# Antibody Recognition of a Microvirus Nonstructural Protein: A Case Study in Residue Replacement

The target is the nonstructural protein from Microvirus, in a sequence that may be one domain of it: MNIYALKDEQASCWLPGTFMAPNDDTAMRSVSELALQQPNIPPFKYPDVFRIYKVGTFDEMHGFDFEQPLFVGTVEAVLDMALRRRKEYRAHFLETIQNANDADKEQKK
The starting design is an antibody heavy and light variable domain pair, each chain numbered sequentially from its first residue: VH: QVQLQESGPGLVKPSETLSLTCTVSGYSIAPIDMSNWIRQPFGKGLEWMGYITLKDKTDFNPSLKNRVTISRDTSKNQFSLKLSSVTAADTAVYYCARITLLTGFDYWGQGTTVTVSS VL: DIQMTQSPSSLSASVGDRVTITCRASQDIEKNLNWYQQKPGKAPKLLIYYANRLQSGVPSRFSGSGSGTDYTFTISSLQPEDIATYFCQQDYDTPWTFGGGTKLEIK

Here is the predicted structure of the unmutated complex.
Amino acid sequence: MNIYALKDEQASCWLPGTFMAPNDDTAMRSVSELALQQPNIPPFKYPDVFRIYKVGTFDEMHGFDFEQPLFVGTVEAVLDMALRRRKEYRAHFLETIQNANDADKEQKK
Amino acid sequence: QVQLQESGPGLVKPSETLSLTCTVSGYSIAPIDMSNWIRQPFGKGLEWMGYITLKDKTDFNPSLKNRVTISRDTSKNQFSLKLSSVTAADTAVYYCARITLLTGFDYWGQGTTVTVSS
Amino acid sequence: DIQMTQSPSSLSASVGDRVTITCRASQDIEKNLNWYQQKPGKAPKLLIYYANRLQSGVPSRFSGSGSGTDYTFTISSLQPEDIATYFCQQDYDTPWTFGGGTKLEIK
Repeated sequence: MNIYALKDEQASCWLPGTFMAPNDDTAMRSVSELALQQPNIPPFKYPDVFRIYKVGTFDEMHGFDFEQPLFVGTVEAVLDMALRRRKEYRAHFLETIQNANDADKEQKK
Repeated sequence: QVQLQESGPGLVKPSETLSLTCTVSGYSIAPIDMSNWIRQPFGKGLEWMGYITLKDKTDFNPSLKNRVTISRDTSKNQFSLKLSSVTAADTAVYYCARITLLTGFDYWGQGTTVTVSS
Repeated sequence: DIQMTQSPSSLSASVGDRVTITCRASQDIEKNLNWYQQKPGKAPKLLIYYANRLQSGVPSRFSGSGSGTDYTFTISSLQPEDIATYFCQQDYDTPWTFGGGTKLEIK
């Protein structure tokens, strides 16, 4: 598992918190999902200023291994890709949400 | 409270440029939004004219693309429409509207009537 | 360009009736279809998006269905306040296009 973080390049400071993903594509998708859930937080108000970095790895046997940050992409570029691929992202989110809701209804019976 | 408000001249002479501004309030335009212009001639259907994104990427209806420009103000929650070389056929109600990554056009301005007449 | 053929162009129904409006796309639009209500002098209002998703604040008597090229909008029990013109719209590919509209009246 890779460890990712967001950095505010204008303020030269890291946004608190990290997240994990198996690869850069999955990490970028997770940023797009967060933008849908919380569109008004700073990374999504100033997407050209915030950058995504891989900051380490996690392994259940060896734990956290933090490394020199490696640039992955800007928040702006990630969200621009989501808009360009709107049909795919839209279908993924809306069909996934509907399937989860249907499973919950069946389980309650 | 989210509001979109169209503003601009209600009367434009033939061959001139129609210019409108949409002011967004109660909400900052998000990176996952596309800001649109849509028009409707009286008693007729709706025509999508084009959009702009926060990255200034634009797309326009091919029927209008040689005459349409959409832009954003650098410091404001605003975007604008210019339609060049207007004729009587461009007389319509003009709406600005938001479409997002997930939904359809969920916020619309109230619309502004533009009449093209001598 | 994707053409949207909406039918009927006008419809009269009684309060309590089930109302059905159809929309056909000139190609597969993969559920990228929205439904709007427009009252005279007003902007359109989004009712349904992604073929069958009810927009927040919209009454549950409104529904949508379909896939591929054929889509249906239904009002399960018509109310007096539902007098309006209804439009379908595809957001699959630009130029995004609207159906010709259905003017709904009460008998």
The structures are computed, and so is every effect on binding, which is judged from how favorably a structure prediction model rates the interface; nothing here is measured.

1. The first design carries light-chain p.Arg53Tyr, in CDR-L2. In the starting sequence, which serves as the first working design, the Arg53 side chain hydrogen-bonds to the backbone of target Leu94 and lies against Leu94 and Gln98. Predicted affinity stays essentially level, and the replacement is not kept. Tyr53 rests on Leu94 alone, and light-chain Lys31 loses its salt bridge with target Glu95. The polar contacts given up here probably contribute little to the modelled binding.

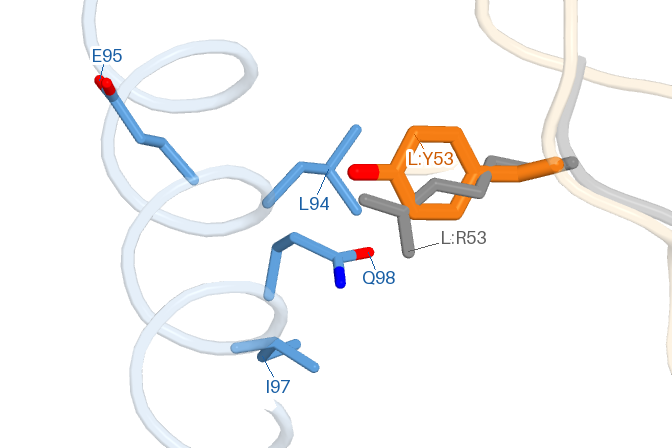
Light-chain p.Arg53Tyr near target Leu94, Glu95, Ile97 and Gln98, with the old side chain in gray, the new one in orange and the target's residues in blue. Dashes in these pictures mark polar contacts in a single prediction; the text counts only contacts that most of the models share.

2. The next design carries light-chain p.Tyr50Leu, also in CDR-L2. Tyr50 lies against target Arg90, Ala91 and Leu94 and hydrogen-bonds to Glu95. The replacement is expected to enhance affinity, and it is carried forward into the working design. Leu50 contacts Arg90, Phe93 and Leu94. Around it, heavy-chain Met34 gains contact with Arg86 and light-chain Arg53 with Phe93, while light-chain Lys31 again loses its salt bridge with Glu95. A smaller, wholly nonpolar side chain may simply suit the surface beside Phe93 and Leu94 better than a tyrosine does.

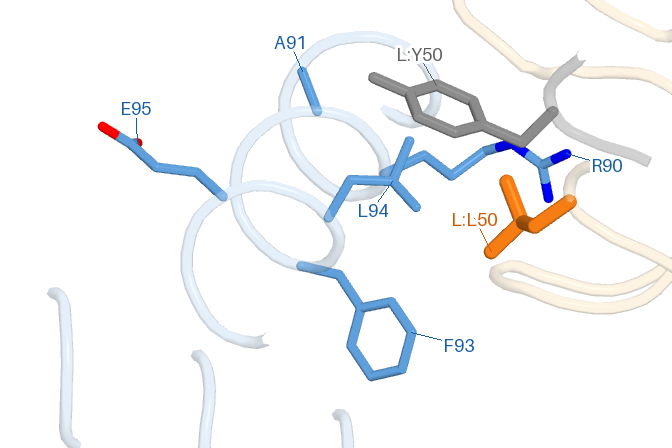
Light-chain p.Tyr50Leu near target Arg90, Ala91, Phe93, Leu94 and Glu95.

3. Heavy-chain p.Met34Gln falls in CDR-H1, where Met34 sits against target Leu83 and Arg86. The replacement is expected to reduce affinity greatly, so Met34 stays. Gln34 still reaches Leu83 but not Arg86, heavy-chain Thr53 loses Leu83, and light-chain Arg53 loses Phe93. The likely problem is polarity: an amide is a poorer partner for a leucine than methionine's nonpolar chain. The contacts lost look modest for so large a fall, however, and do not fully explain it.

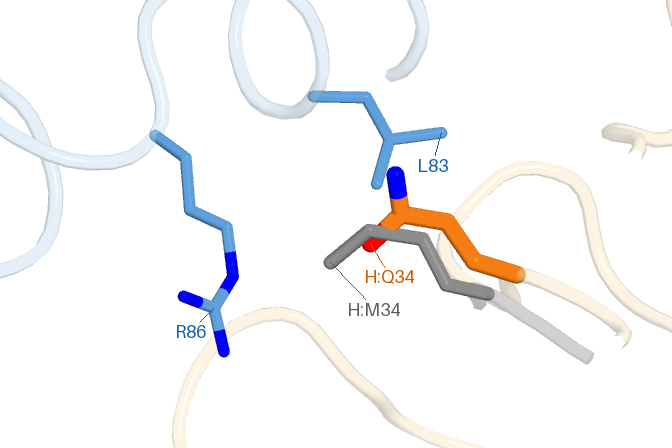
Heavy-chain p.Met34Gln near target Leu83 and Arg86.

4. Heavy-chain p.Phe105Met lies toward the end of CDR-H3, at a residue with no lasting contact to the target. Predicted affinity decreases greatly, and Phe105 is retained. The model no longer settles on a trustworthy placement of the antibody, so there are no new contacts to interpret. Since Phe105 hardly meets the target, its aromatic ring may matter by supporting the loop from within the antibody, though the contacts cannot confirm this.

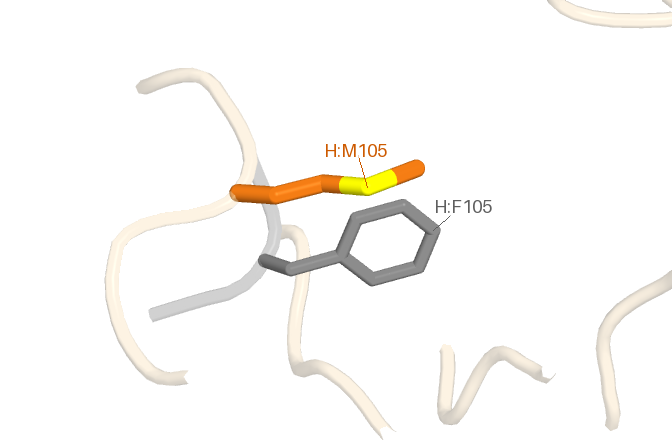
Heavy-chain p.Phe105Met, with no target residue close enough to be drawn.

5. Heavy-chain p.Thr53Phe is in CDR-H2. Thr53 makes one contact, against target Leu83. With phenylalanine in its place, the design is expected to lose much of its affinity, and the working design is unchanged. No dependable binding arrangement emerges from the prediction, so the new ring's surroundings cannot be read. One possibility is that a large, purely nonpolar ring is poorly suited to a site that also borders the charged residues Asp80 and Arg84.

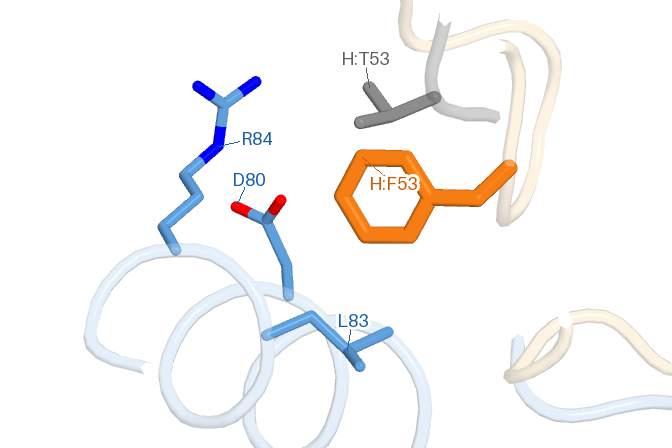
Heavy-chain p.Thr53Phe near target Asp80, Leu83 and Arg84.

6. Heavy-chain p.Asp33Tyr returns to CDR-H1, where Asp33 only grazes target Leu83. Predicted affinity is about the same, and Asp33 remains in the working design. Tyr33 makes similarly light contact with Pro39 and Leu83, and neighboring Met34 loses its contact with Arg86. The position appears to be peripheral, so even a change from a small acid to a large aromatic has little to act on.

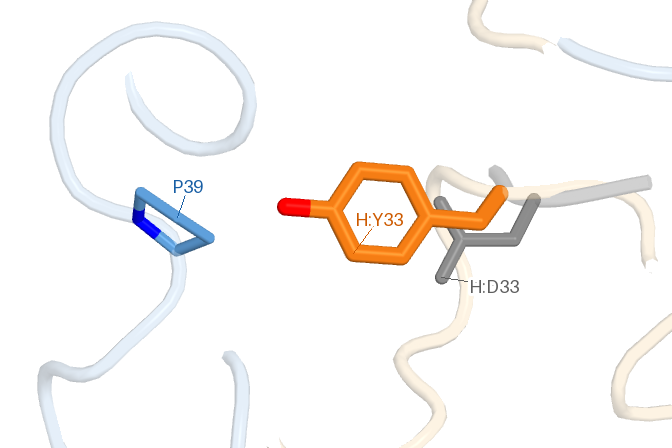
Heavy-chain p.Asp33Tyr near target Pro39.

7. Heavy-chain p.Leu101Arg is at the center of CDR-H3. Leu101 lies among target Leu36, Ala82, Leu83, Arg86 and Tyr89, and its backbone hydrogen-bonds to Arg90. The replacement is expected to reduce affinity greatly and is set aside. The antibody's position on the target becomes uncertain in the prediction, leaving no reliable contacts for Arg101. A positive charge is a likely misfit here, among nonpolar side chains and close to a target arginine.

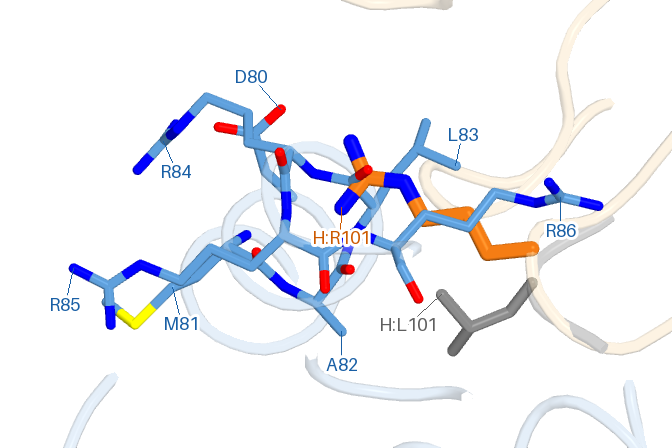
Heavy-chain p.Leu101Arg laid onto the earlier design's pose, near target Asp80, Met81, Ala82, Leu83, Arg84, Arg85 and Arg86.

8. Heavy-chain p.Thr100Tyr is the neighboring position in CDR-H3. Thr100 hydrogen-bonds through its backbone to target Arg86. Predicted affinity drops sharply, and Thr100 is kept. Again the model gives no arrangement that can be relied on. Tyrosine is far bulkier than threonine, and that extra size may be hard to accommodate where the loop's backbone comes close to the target.

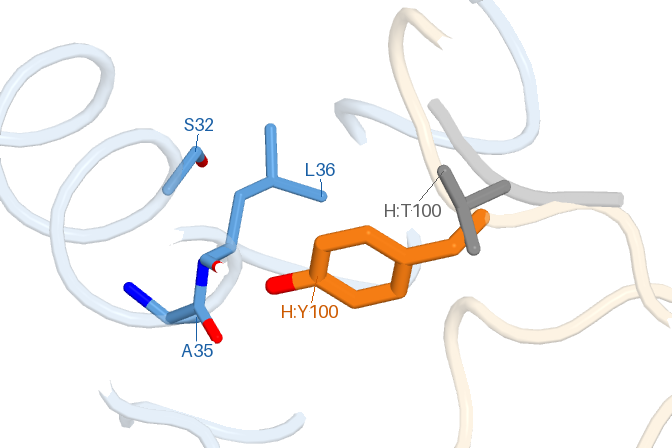
Heavy-chain p.Thr100Tyr laid onto the earlier design's pose, near target Ser32, Ala35 and Leu36.

9. Light-chain p.Tyr92Asp is in CDR-L3, where Tyr92 rests against target Lys87. Predicted affinity shows no real change, and Tyr92 stays. Asp92 forms a salt bridge with Lys87, but the neighboring light-chain Asp93 loses the one it had with the same lysine. One acid seems to take over the other's role, which would explain why the added charge brings no modelled gain.

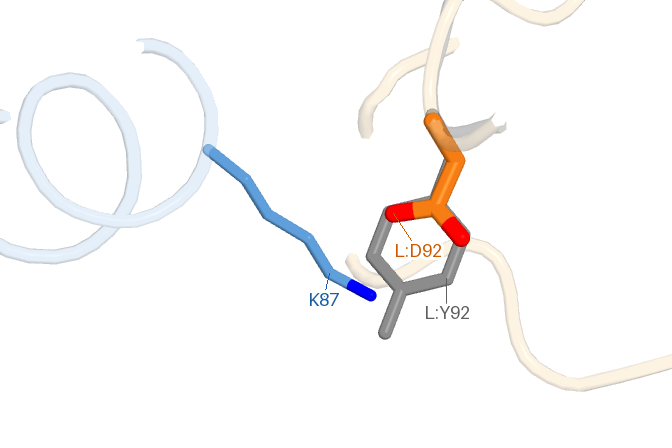
Light-chain p.Tyr92Asp near target Lys87.

10. Heavy-chain p.Thr53Tyr revisits the CDR-H2 position where Thr53 touches target Leu83. Predicted affinity increases, and Tyr53 joins Leu50 of the light chain in the working design. Tyr53 hydrogen-bonds to Asp80 and lies against Asp80 and Leu83. Heavy-chain Ala30 gains Pro39, and Pro31 trades Leu79 for Phe44 and Lys45; in the other direction, heavy-chain Lys55 loses a salt bridge with Glu76 and Leu102 loses Leu36. Tyrosine pairs an aromatic ring with a polar hydroxyl, and because phenylalanine fares so differently here, the hydroxyl probably matters.

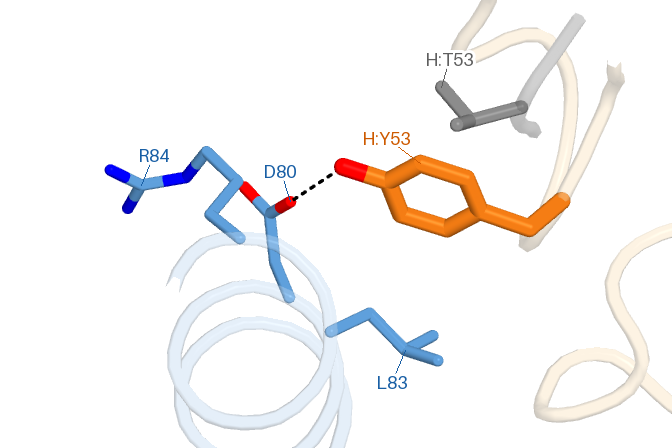
Heavy-chain p.Thr53Tyr near target Asp80, Leu83 and Arg84.

11. Heavy-chain p.Leu102Trp is in CDR-H3. Leu102 hydrogen-bonds through its backbone to target Arg90 and packs against Phe93. The replacement is expected to reduce affinity greatly, and Leu102 remains. Trp102 sits against Leu36 instead, without the bond to Arg90. Nearby, heavy-chain Leu101 loses its backbone bond to Arg86 and its contact with Tyr89, and Ile32 loses Leu83. The bulk of tryptophan probably forces the loop away from its favored position.

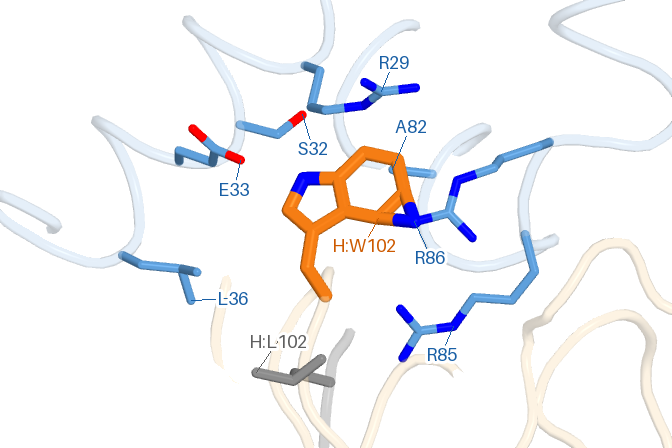
Heavy-chain p.Leu102Trp near target Arg29, Ser32, Glu33, Leu36, Ala82, Arg85 and Arg86.

12. Heavy-chain p.Lys57Ser is in CDR-H2, where Lys57 forms a salt bridge with target Asp80. Predicted affinity is nearly identical, and Lys57 is retained. Ser57 hydrogen-bonds to Arg84 instead. Tyr53 of the heavy chain loses its hydrogen bond to Asp80 but gains contact with Arg84, and Leu54 gains Leu83. The new contacts may offset the old. The result also cautions against crediting Tyr53's benefit to its bond with Asp80 alone.

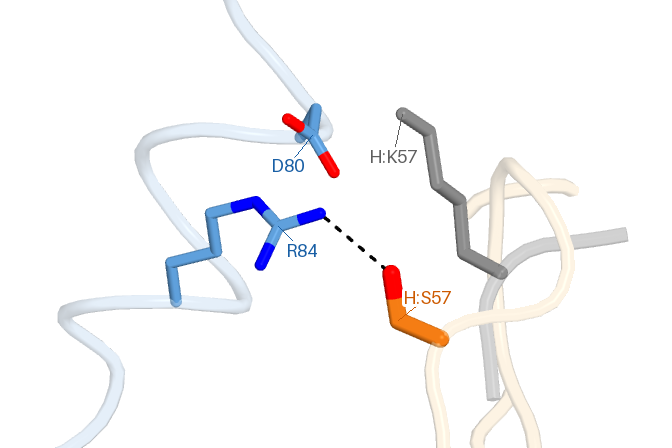
Heavy-chain p.Lys57Ser near target Asp80 and Arg84.

13. Heavy-chain p.Leu102Asn returns to the CDR-H3 leucine that packs against target Phe93 and bonds through its backbone to Arg90. The replacement is expected to reduce affinity, clearly though not drastically, and is not adopted. Asn102 still touches Phe93, but the backbone bond to Arg90 is gone. Heavy-chain Lys55 gains a salt bridge with Asp48, while light-chain Lys31 loses Leu94 and light-chain Arg53 loses Phe93. A polar side chain is probably a weaker partner for Phe93 than leucine.

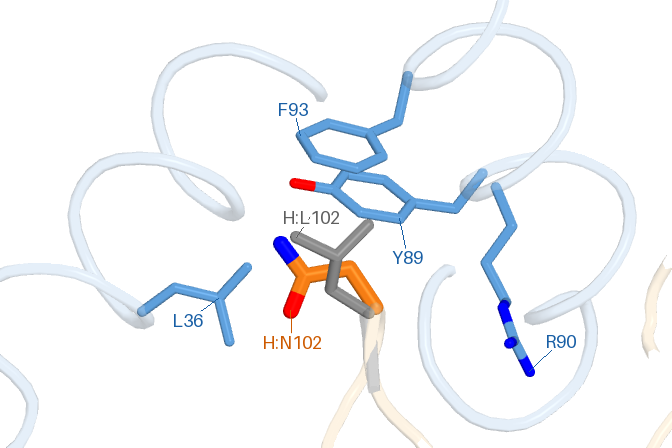
Heavy-chain p.Leu102Asn near target Leu36, Tyr89, Arg90 and Phe93.

14. Light-chain p.Leu50Ala is in CDR-L2, where Leu50 contacts target Arg90, Phe93 and Leu94. Predicted affinity holds steady, and Leu50 stays in the working design. Ala50 makes only slight contact with Arg90 and Leu94. Light-chain Lys31 and Arg53 lose Leu94 and Phe93 respectively, but heavy-chain Leu101 gains Phe93, and Leu102 gains Leu36 and Leu94. These heavy-chain contacts may make up for the smaller side chain.

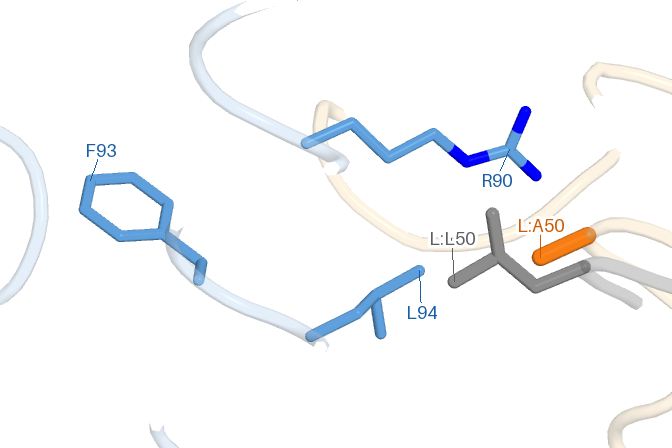
Light-chain p.Leu50Ala near target Arg90, Phe93 and Leu94.

15. Heavy-chain p.Leu54Trp is in CDR-H2, next to Tyr53. Leu54 lies against target Glu76 and Asp80. Predicted affinity falls by a wide margin, and Leu54 is kept. The prediction offers no binding arrangement firm enough to show what Trp54 would touch. Tryptophan's much greater size is the likeliest obstacle at this closely approached spot.

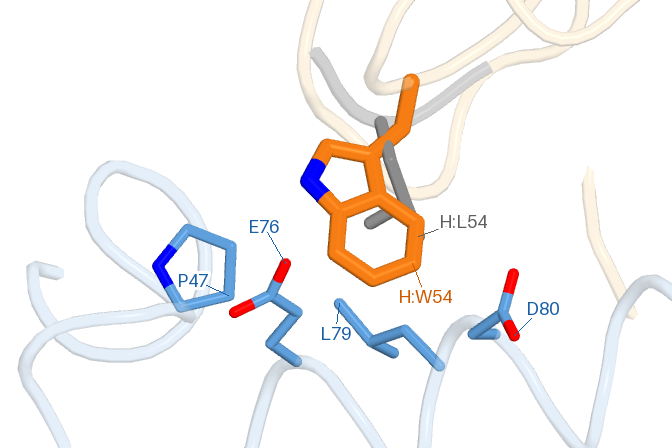
Heavy-chain p.Leu54Trp near target Pro47, Glu76, Leu79 and Asp80.

16. Heavy-chain p.Pro31Tyr is in CDR-H1, where Pro31 packs against target Phe44, Lys45 and Pro47. The replacement is expected to reduce affinity greatly, and Pro31 remains. With tyrosine present, the modelled complex loses its definition and no contacts can be assigned. The compact proline probably suits this nonpolar patch better than a larger ring bearing a hydroxyl.

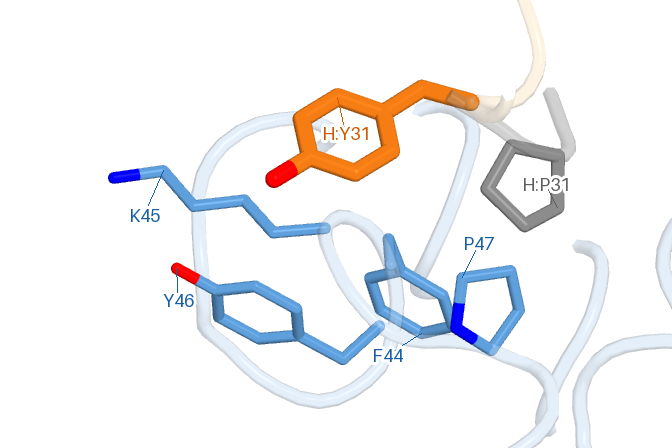
Heavy-chain p.Pro31Tyr near target Phe44, Lys45, Tyr46 and Pro47.

17. Heavy-chain p.Leu101Val comes back to the center of CDR-H3, where Leu101 packs against target Leu36, Ala82, Leu83, Arg86 and Tyr89 and its backbone bonds to Arg86. Predicted affinity decreases greatly, and Leu101 stays. Val101 keeps Leu83 and Tyr89 and has backbone bonds to both Arg86 and Arg90, but it no longer reaches Leu36 or Ala82. Light-chain Lys31, Leu50 and Arg53 also lose contacts with Leu94 or Phe93. Valine is nonpolar but shorter, so it probably fills the site less completely.

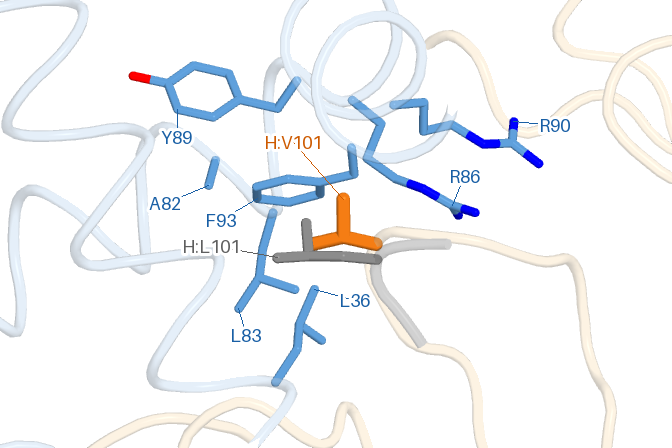
Heavy-chain p.Leu101Val near target Leu36, Ala82, Leu83, Arg86, Tyr89, Arg90 and Phe93.

The best design overall is the working design that combines light-chain p.Tyr50Leu + heavy-chain p.Thr53Tyr. Its predicted affinity is far higher than that of the starting design, and its modelled interface is well defined: VH: QVQLQESGPGLVKPSETLSLTCTVSGYSIAPIDMSNWIRQPFGKGLEWMGYIYLKDKTDFNPSLKNRVTISRDTSKNQFSLKLSSVTAADTAVYYCARITLLTGFDYWGQGTTVTVSS VL: DIQMTQSPSSLSASVGDRVTITCRASQDIEKNLNWYQQKPGKAPKLLIYLANRLQSGVPSRFSGSGSGTDYTFTISSLQPEDIATYFCQQDYDTPWTFGGGTKLEIK

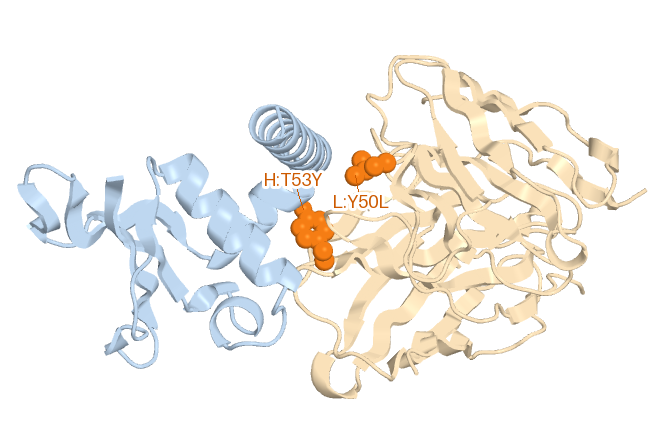
The whole complex, with the target in pale blue, the antibody in pale orange and the side chains that differ from the start as orange spheres.

What this target wants from a binder

The modelled site is largely helical, with nonpolar residues such as Leu36, Ala82, Leu83 and Phe93 set among charged ones such as Asp80, Arg86, Lys87 and Arg90. The predictions favor a binder that meets both kinds.

CDR-H3 of the heavy chain carries the center. Position 101 calls for leucine itself: arginine brings charge, valine falls short in size, and both are predicted to be costly. Position 102 also favors leucine, over both bulky tryptophan and polar asparagine. Threonine suits position 100 better than tyrosine, and Phe105 is best left alone even though it hardly meets the target.

In the other heavy-chain loops, the predictions favor compact proline at position 31, nonpolar methionine at 34 and leucine at 54. At 53, tyrosine is preferred to threonine, and phenylalanine is no substitute. A large aromatic is therefore not welcome everywhere: it helps at 53 but is predicted to do harm at 31, 54, 100 and 102.

The light chain appears more tolerant where it has been tested. Position 50 favors a small or medium nonpolar side chain over tyrosine, with leucine and alanine about equal. Tyrosine or aspartate serves at 92, and arginine or tyrosine at 53, although that last comparison predates the other changes. Light-chain Asp91 forms salt bridges with target Arg86 and Arg90 and looks worth preserving, but no replacement tests it.

Finally, a new polar contact is not a gain in itself. Exchanging one charged or hydrogen-bonded partner for another, as at light-chain 92 and heavy-chain 57, leaves predicted affinity about where it was. The predictions favor protecting the nonpolar center first, then adding polar contacts that do not displace existing ones.